# Designing a nanobody against Arabidopsis RRP4

The target is exosome complex component RRP4 homolog (RRP4) from Arabidopsis thaliana.

Target sequence: MVMRKLQLPLSQTQKVRFERAIERLQSLSSSANSDASVIVTDSIPVNHDDAFLKGHGTSEVDGELLATVCGVVERVDKLVYVRTLRARYKPEVGDIVVGRVIEVAQKRWRVELNFNQDGVLMLSSMNMPDGIQRRRTSVDELNMRNIFVEHDVVCAEVRNFQHDGSLQLQARSQKYGKLEKGQLLKVDPYLVKRSKHHFHYVESLGIDLIIGCNGFIWVGEHVEVRDPMAIDDQKDEEMISSSSTGKEQSHIPLETRQTICRIGNAIRVLSNLGFTVTLEVIMETVNLSNSKNIDIHDMLGSEFHVVVAENEAERRRTKRKK

Starting nanobody, numbered sequentially along the chain: QVQLVESGGGLVQAGGSLRLSCAASGRTFSYYGMAWFRRAPGKEREFVAAITWEGDSTFYTDSVKGRFTISRDHAKNTVSLQMNSLRPEDTAVYYCAAQSYWLEDYSEYDYWGQGTRVTVSA

Computed backbone of the complex, before any changes:
Amino acid sequence: MVMRKLQLPLSQTQKVRFERAIERLQSLSSSANSDASVIVTDSIPVNHDDAFLKGHGTSEVDGELLATVCGVVERVDKLVYVRTLRARYKPEVGDIVVGRVIEVAQKRWRVELNFNQDGVLMLSSMNMPDGIQRRRTSVDELNMRNIFVEHDVVCAEVRNFQHDGSLQLQARSQKYGKLEKGQLLKVDPYLVKRSKHHFHYVESLGIDLIIGCNGFIWVGEHVEVRDPMAIDDQKDEEMISSSSTGKEQSHIPLETRQTICRIGNAIRVLSNLGFTVTLEVIMETVNLSNSKNIDIHDMLGSEFHVVVAENEAERRRTKRKK
Amino acid sequence: QVQLVESGGGLVQAGGSLRLSCAASGRTFSYYGMAWFRRAPGKEREFVAAITWEGDSTFYTDSVKGRFTISRDHAKNTVSLQMNSLRPEDTAVYYCAAQSYWLEDYSEYDYWGQGTRVTVSA
Repeated sequence: MVMRKLQLPLSQTQKVRFERAIERLQSLSSSANSDASVIVTDSIPVNHDDAFLKGHGTSEVDGELLATVCGVVERVDKLVYVRTLRARYKPEVGDIVVGRVIEVAQKRWRVELNFNQDGVLMLSSMNMPDGIQRRRTSVDELNMRNIFVEHDVVCAEVRNFQHDGSLQLQARSQKYGKLEKGQLLKVDPYLVKRSKHHFHYVESLGIDLIIGCNGFIWVGEHVEVRDPMAIDDQKDEEMISSSSTGKEQSHIPLETRQTICRIGNAIRVLSNLGFTVTLEVIMETVNLSNSKNIDIHDMLGSEFHVVVAENEAERRRTKRKK
Repeated sequence: QVQLVESGGGLVQAGGSLRLSCAASGRTFSYYGMAWFRRAPGKEREFVAAITWEGDSTFYTDSVKGRFTISRDHAKNTVSLQMNSLRPEDTAVYYCAAQSYWLEDYSEYDYWGQGTRVTVSA
């Protein structure tokens, strides 16, 4: 079964609608045009004239190569295997990632990224709040919790792999760093495609969207980049001090909170259904929720999941140039 | 429109365990951020644990890390707090709380249960 672990109660009519939509999506996906996604017993196309090697998640029956698990077909030289839908993040240098700080250690933070090992962000690999590049001191080490603490959400770039296989991160651009006033969403990494653009500003809504290559996605209030050295004494002194208070950090306009939650719920629905998550598809799902007058709190219910599945099946059917 | 009802409190000896449960009714519980708070006699209400909508991220105050486990069950529309290795200082009224529009760094909760009393004897 390609669908994620839905534990939603469905009425009989919803079950029929959902099953019909899923069958249509599976039929369209299993046409000769898609080697990427399979469910149990799908045929995996192979060239029988060339040698191939059976890998994980495949079995040969009556001369056909069949999937034995749900997942994504991958081909490496002669090896054909199925990577399961819950595969961990496979990092590449230069990847934009979103993660959660799990430990403040000596001279470093450890960051959870859905990788075999934690990501490591060294104090030396980020912009200091004062903007001055200098050797880090013991005072800077004592002040690390003023930068990031456990549970903070951060955006960073994969710099390198250490000899032990750990993932070295860097955050030396103004677009990286601590993420606030938003939600972190975790989708399976296969639902995210590497692209030129992982940072999105939805200007009409005032929302930043960061689609991490590791399947971690941030949706938050838009933050204008400002020079940390350029402080207006009349207002920025309170703004600097208020960044350590709680009032400015805890106050987000109601409309903005609602918008963030609607986008987040759209991503959750797409993830539950196993659909690729892009800015375009996210916003189409948000628009669908609005056109159907679905309340934000009802978006995670059974009906909207069915509606989204039906909409995607119809879109794919139309795109086949029928 | 969400009503939260806690259960599972009681008297337990130090070192013992209790499992608190919070049942939610009304709208779909799944998209609220959920948390447990507690208020000890003569003290202010304090954060204990929180869980995200998906249940894949959990947060704990330092004094309960490793001893308490928050979890949620979408099928039963419940959130639970498994409390192990209880200490007398864990004695408090425990409250379930929920946020209408959950954000990572947003700390206000819109819905509160009436609380369930936990007493840990020496």

All structures and outcomes here are computed predictions, untested in the lab.

## CDR3 and CDR2

What happens with E to S at position 54 and E to M at position 104? Binder E54 rests against target R268, while binder E104 forms a salt bridge with target R100 and touches V153, L184 and W218. This mutant probably weakens predicted binding, so the starting sequence remains the working design. The serine makes no lasting contact, and the methionine keeps target V153 and W218 but loses L184 and the salt bridge. Either substitution could be responsible.

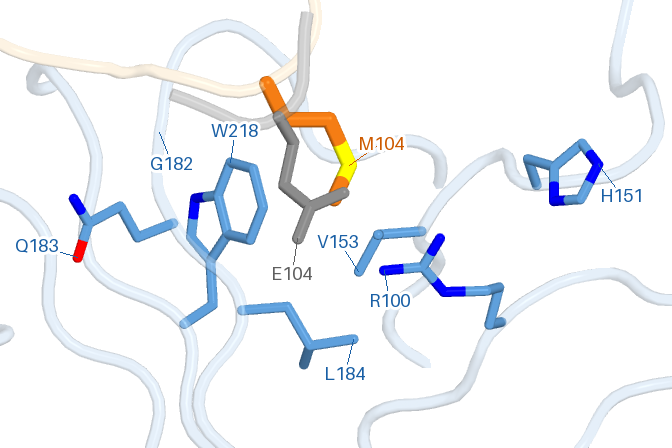
E to M at position 104 near target R100, V153 and W218, with the old side chain gray, the new one orange and target residues blue. Only one of the repeated predictions is pictured each time, with dashes for its possible hydrogen bonds; the text counts only contacts that most of the models share.

What about W to D at position 53, E to F at 104 and D to G at 105? Binder W53 touches target R268 and L300, binder E104 pairs with target R100, and binder D105 lies near target E180. The trio is predicted to strengthen binding greatly and becomes the working design. Binder D53 makes no steady contact, but F104 lies against target R100, V153, L184 and W218, its backbone hydrogen-bonding to K181 and G182. An aromatic ring plausibly suits this largely hydrophobic patch, and glycine removes a likely charge repulsion, though their contributions cannot be separated.

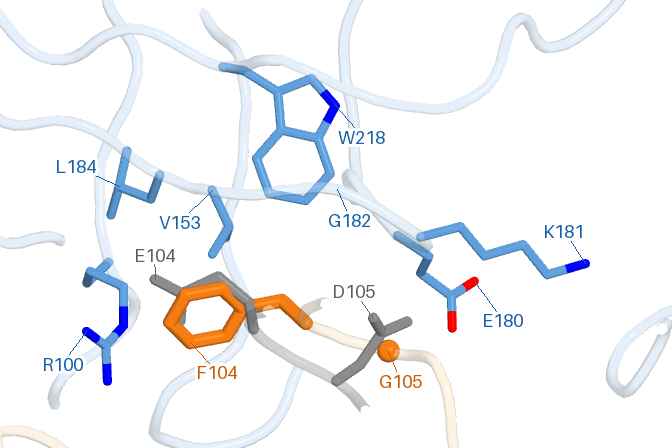
E to F at position 104 and D to G at 105, with target V153, E180, L184 and W218.

How does Y to H at position 106 fare? The tyrosine touches target H251, I252 and R257, hydrogen-bonding to H251 and the I252 backbone. Predicted binding weakens sharply, and the tyrosine stays. Histidine keeps those neighbors and gains hydrogen bonds, but loses the one to target H251. That bond or the larger ring may matter.

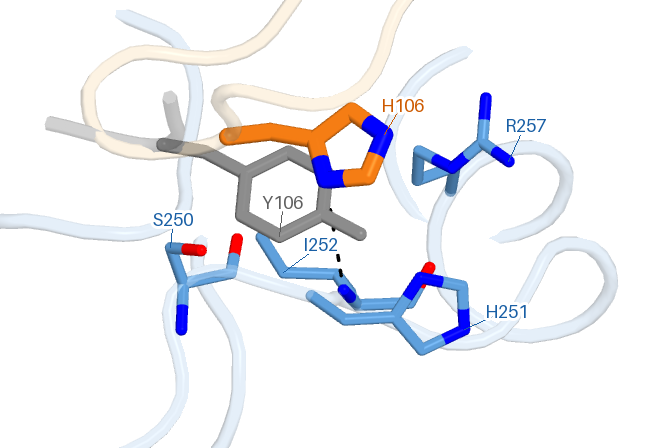
Y to H at position 106, beside target S250, H251, I252 and R257.

What does Y to H at position 111 do? This tyrosine has no steady target contact. The substitution is predicted to weaken binding greatly and is dropped. Histidine makes no contact either. Binder Y31 loses target C261 and N265 while other contacts form, but these shifts offer no clear explanation.

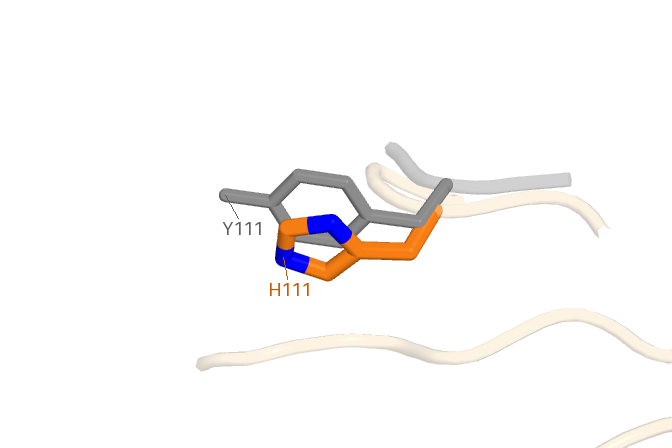
Y to H at position 111, with no target residue close enough to draw.

## CDR2 and binder position 100

What comes of S to Y at position 57 with S to E at 100? Binder S57 hydrogen-bonds to target R100, and the backbone of binder S100 to target R257. Predicted binding is about the same, so neither is kept. The tyrosine adds a hydrogen bond to target K186 and the glutamate touches target L254, but contacts lost by binder residues 101 to 103 may offset these gains.

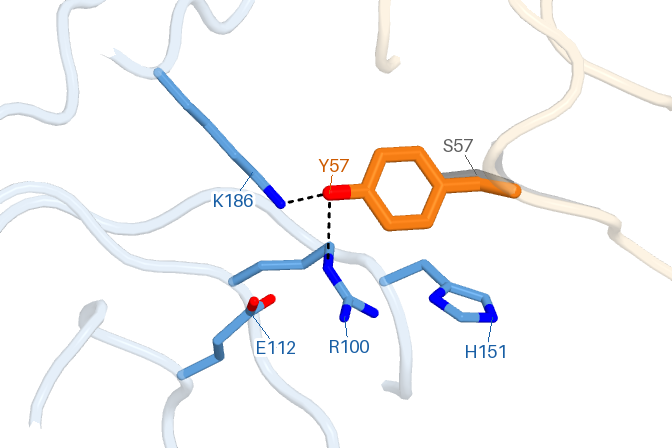
S to Y at position 57, near target R100, H151 and K186.

What if D to W at position 53 joins E to S at 54 and G to S at 105? Binder D53 has no steady partner, E54 forms a salt bridge with target R268, and the glycine grazes target E180 and K181. This mutant is predicted to bind far more weakly and is set aside. The tryptophan regains target R268, the salt bridge disappears, and binder S105 meets target E180. The loop may prefer glycine's flexibility, although no substitution is isolated.

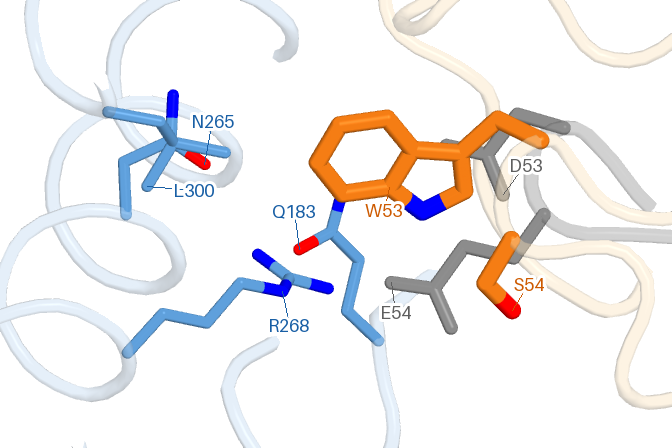
D to W at position 53 and E to S at 54, near target N265, R268 and L300.

How about S to Y at position 57, F to Y at 59 and S to P at 100? The old residues contact target R100, H151 and R257, respectively. The combination is predicted to strengthen binding and is carried forward. Binder Y57 hydrogen-bonds to target R100 and K186, both tyrosines touch target H151, and proline adds target L254. Since binder Y57 also appeared in a neutral mutant, its companions probably matter.

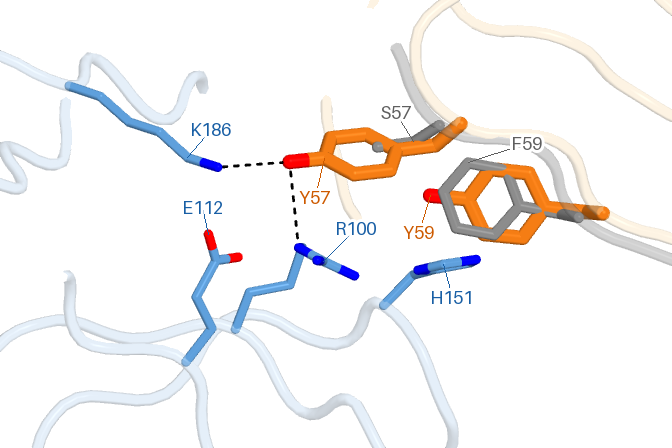
S to Y at position 57 and F to Y at 59, with target R100, H151 and K186.

What follows from T to S at position 52, E to S at 54 and Y to E at 57? The threonine has no steady contact, the glutamate pairs with target R268, and the tyrosine meets target R100, H151 and K186. Predicted binding weakens slightly, leaving the working design unchanged. Binder E57 forms a salt bridge with target R100, perhaps too little to replace the ring's contacts, and neither serine engages the target.

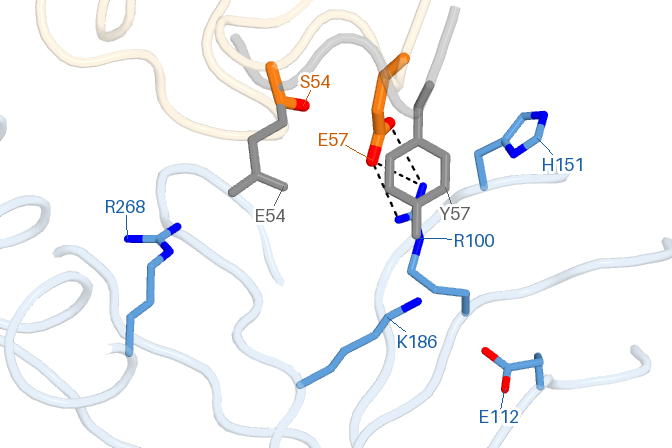
Y to E at position 57 and E to S at 54, with target R100, K186 and R268.

And P to A at position 100 alone? Proline touches target L254, and its backbone hydrogen-bonds to target R257. Predicted binding hardly changes, and the working design stands. Alanine loses the first contact but keeps the backbone bond, suggesting that the proline ring adds little.

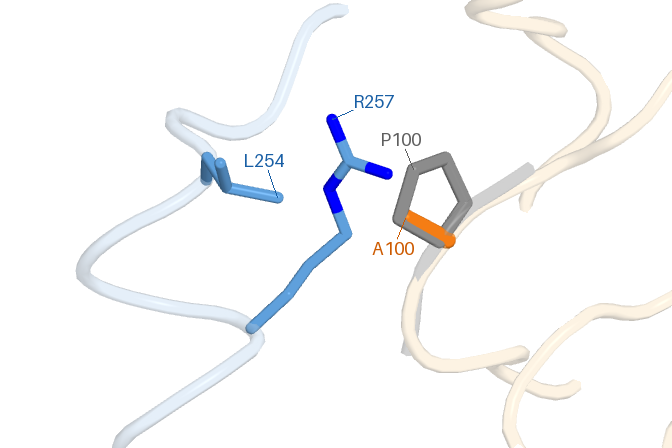
P to A at position 100, beside target L254 and R257.

## Along CDR3 and back to CDR2

What is the effect of Y to Q at position 57, Y to D at 101 and Y to T at 106? Binder Y57 meets target R100, H151 and K186; binder Y101 lies among target L254, R257, Q258, C261 and H297; binder Y106 touches target K181, H251, I252 and R257. The mutant is predicted to weaken binding greatly and is discarded. It cannot be placed reliably on the target, plausibly because three aromatic contact surfaces vanish together.

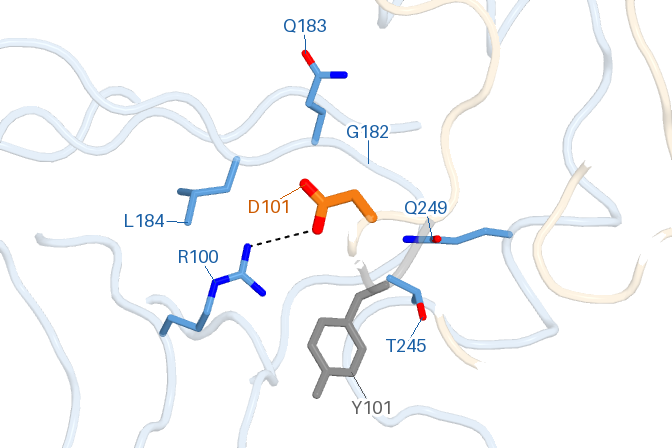
Y to D at position 101, with the previous binder overlaid on the new pose near target R100, Q183 and L184.

Where do D to E at position 56, P to A at 100 and Y to S at 111 lead? Of the old residues, only proline steadily touches the target, at L254 and R257. Predicted binding strengthens slightly, making this the working design. Alanine keeps the backbone bond and the other two remain without partners, so the contacts do not explain the gain.

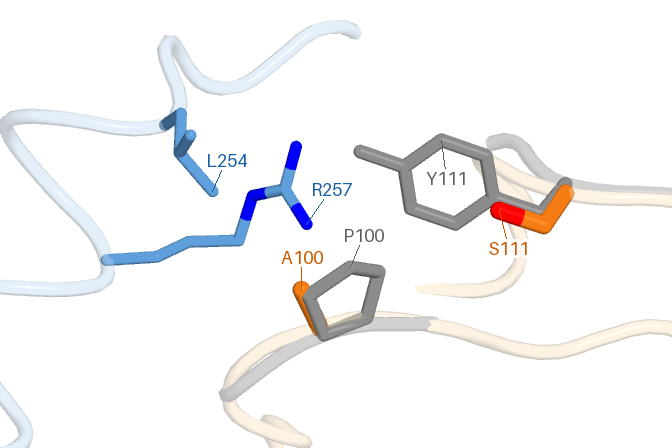
P to A at position 100 and Y to S at 111, with target L254 and R257.

How does the interface respond to L to D at position 103? Leucine sits among target K181, G182, R257 and I260. The substitution is predicted to weaken binding severely and is not kept. No dependable pose emerges; a short, charged side chain probably cannot replace leucine's hydrophobic packing.

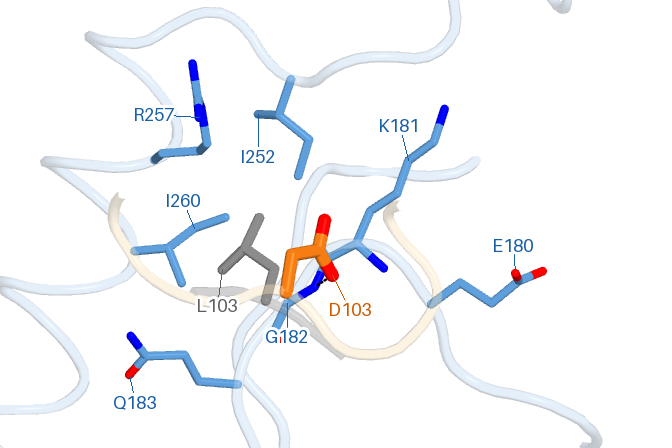
L to D at position 103, near target K181, G182, R257 and I260.

What about E to S at position 108? The glutamate hydrogen-bonds to target S250 and H251. Predicted binding falls steeply, so glutamate stays. The mutant's placement is uncertain, but serine may be too short to make those bonds.

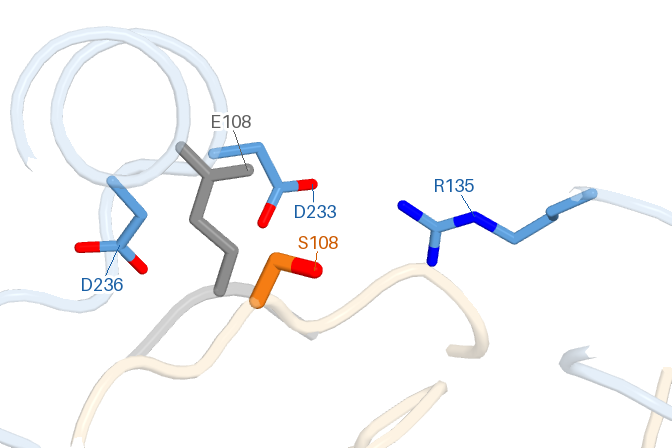
E to S at position 108, with the previous binder overlaid on the new pose near target R135, D233 and D236.

What do T to S at position 52 and E to S at 54 do by themselves? The threonine has no steady partner, while the glutamate pairs with target R268. Predicted binding is essentially unchanged, and the pair is not adopted. Neither serine holds a contact, so that salt bridge looks dispensable. This hints that binder E57 caused the earlier slight decline.

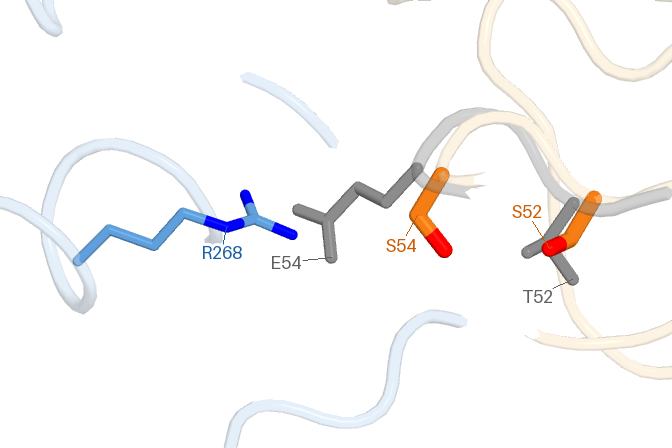
T to S at position 52 and E to S at 54, with target R268.

## The whole interface

The best design carries D53, E56, Y57, Y59, A100, F104, G105 and S111, and is predicted to bind far more strongly than the start.

Final sequence: QVQLVESGGGLVQAGGSLRLSCAASGRTFSYYGMAWFRRAPGKEREFVAAITDEGEYTYYTDSVKGRFTISRDHAKNTVSLQMNSLRPEDTAVYYCAAQAYWLFGYSEYDSWGQGTRVTVSA

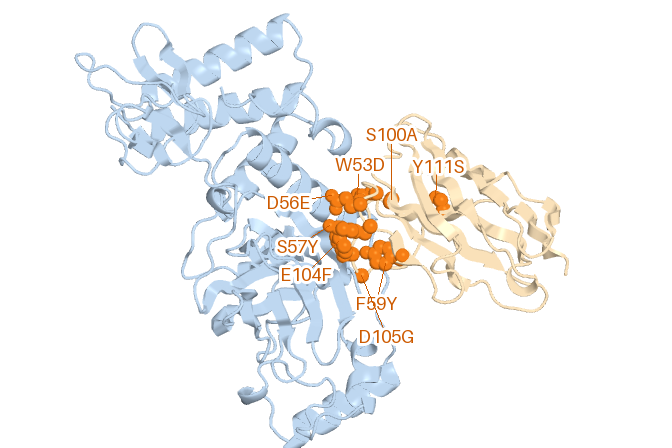
The final complex, with the target pale blue, the binder pale orange and side chains that differ from the start as orange spheres.

The predictions favor an interface carried by CDR3. On the binder, that means aromatic Y101 against the target's helices, hydrophobic L103, tyrosine at 106, and E108 reaching target S250 and H251. Single substitutions support the last three. Binder F104, on the target's V153, L184 and W218 patch, is favored in combination with binder G105 and D53. In CDR2, the tyrosines near target R100 and H151 likewise have support only as part of a group.

Binder position 100 accepts proline or alanine, and 52 and 54 tolerate serine. The predictions argue against aspartate at 103, serine at 108, histidine at 106 or 111, and removing several interface tyrosines at once.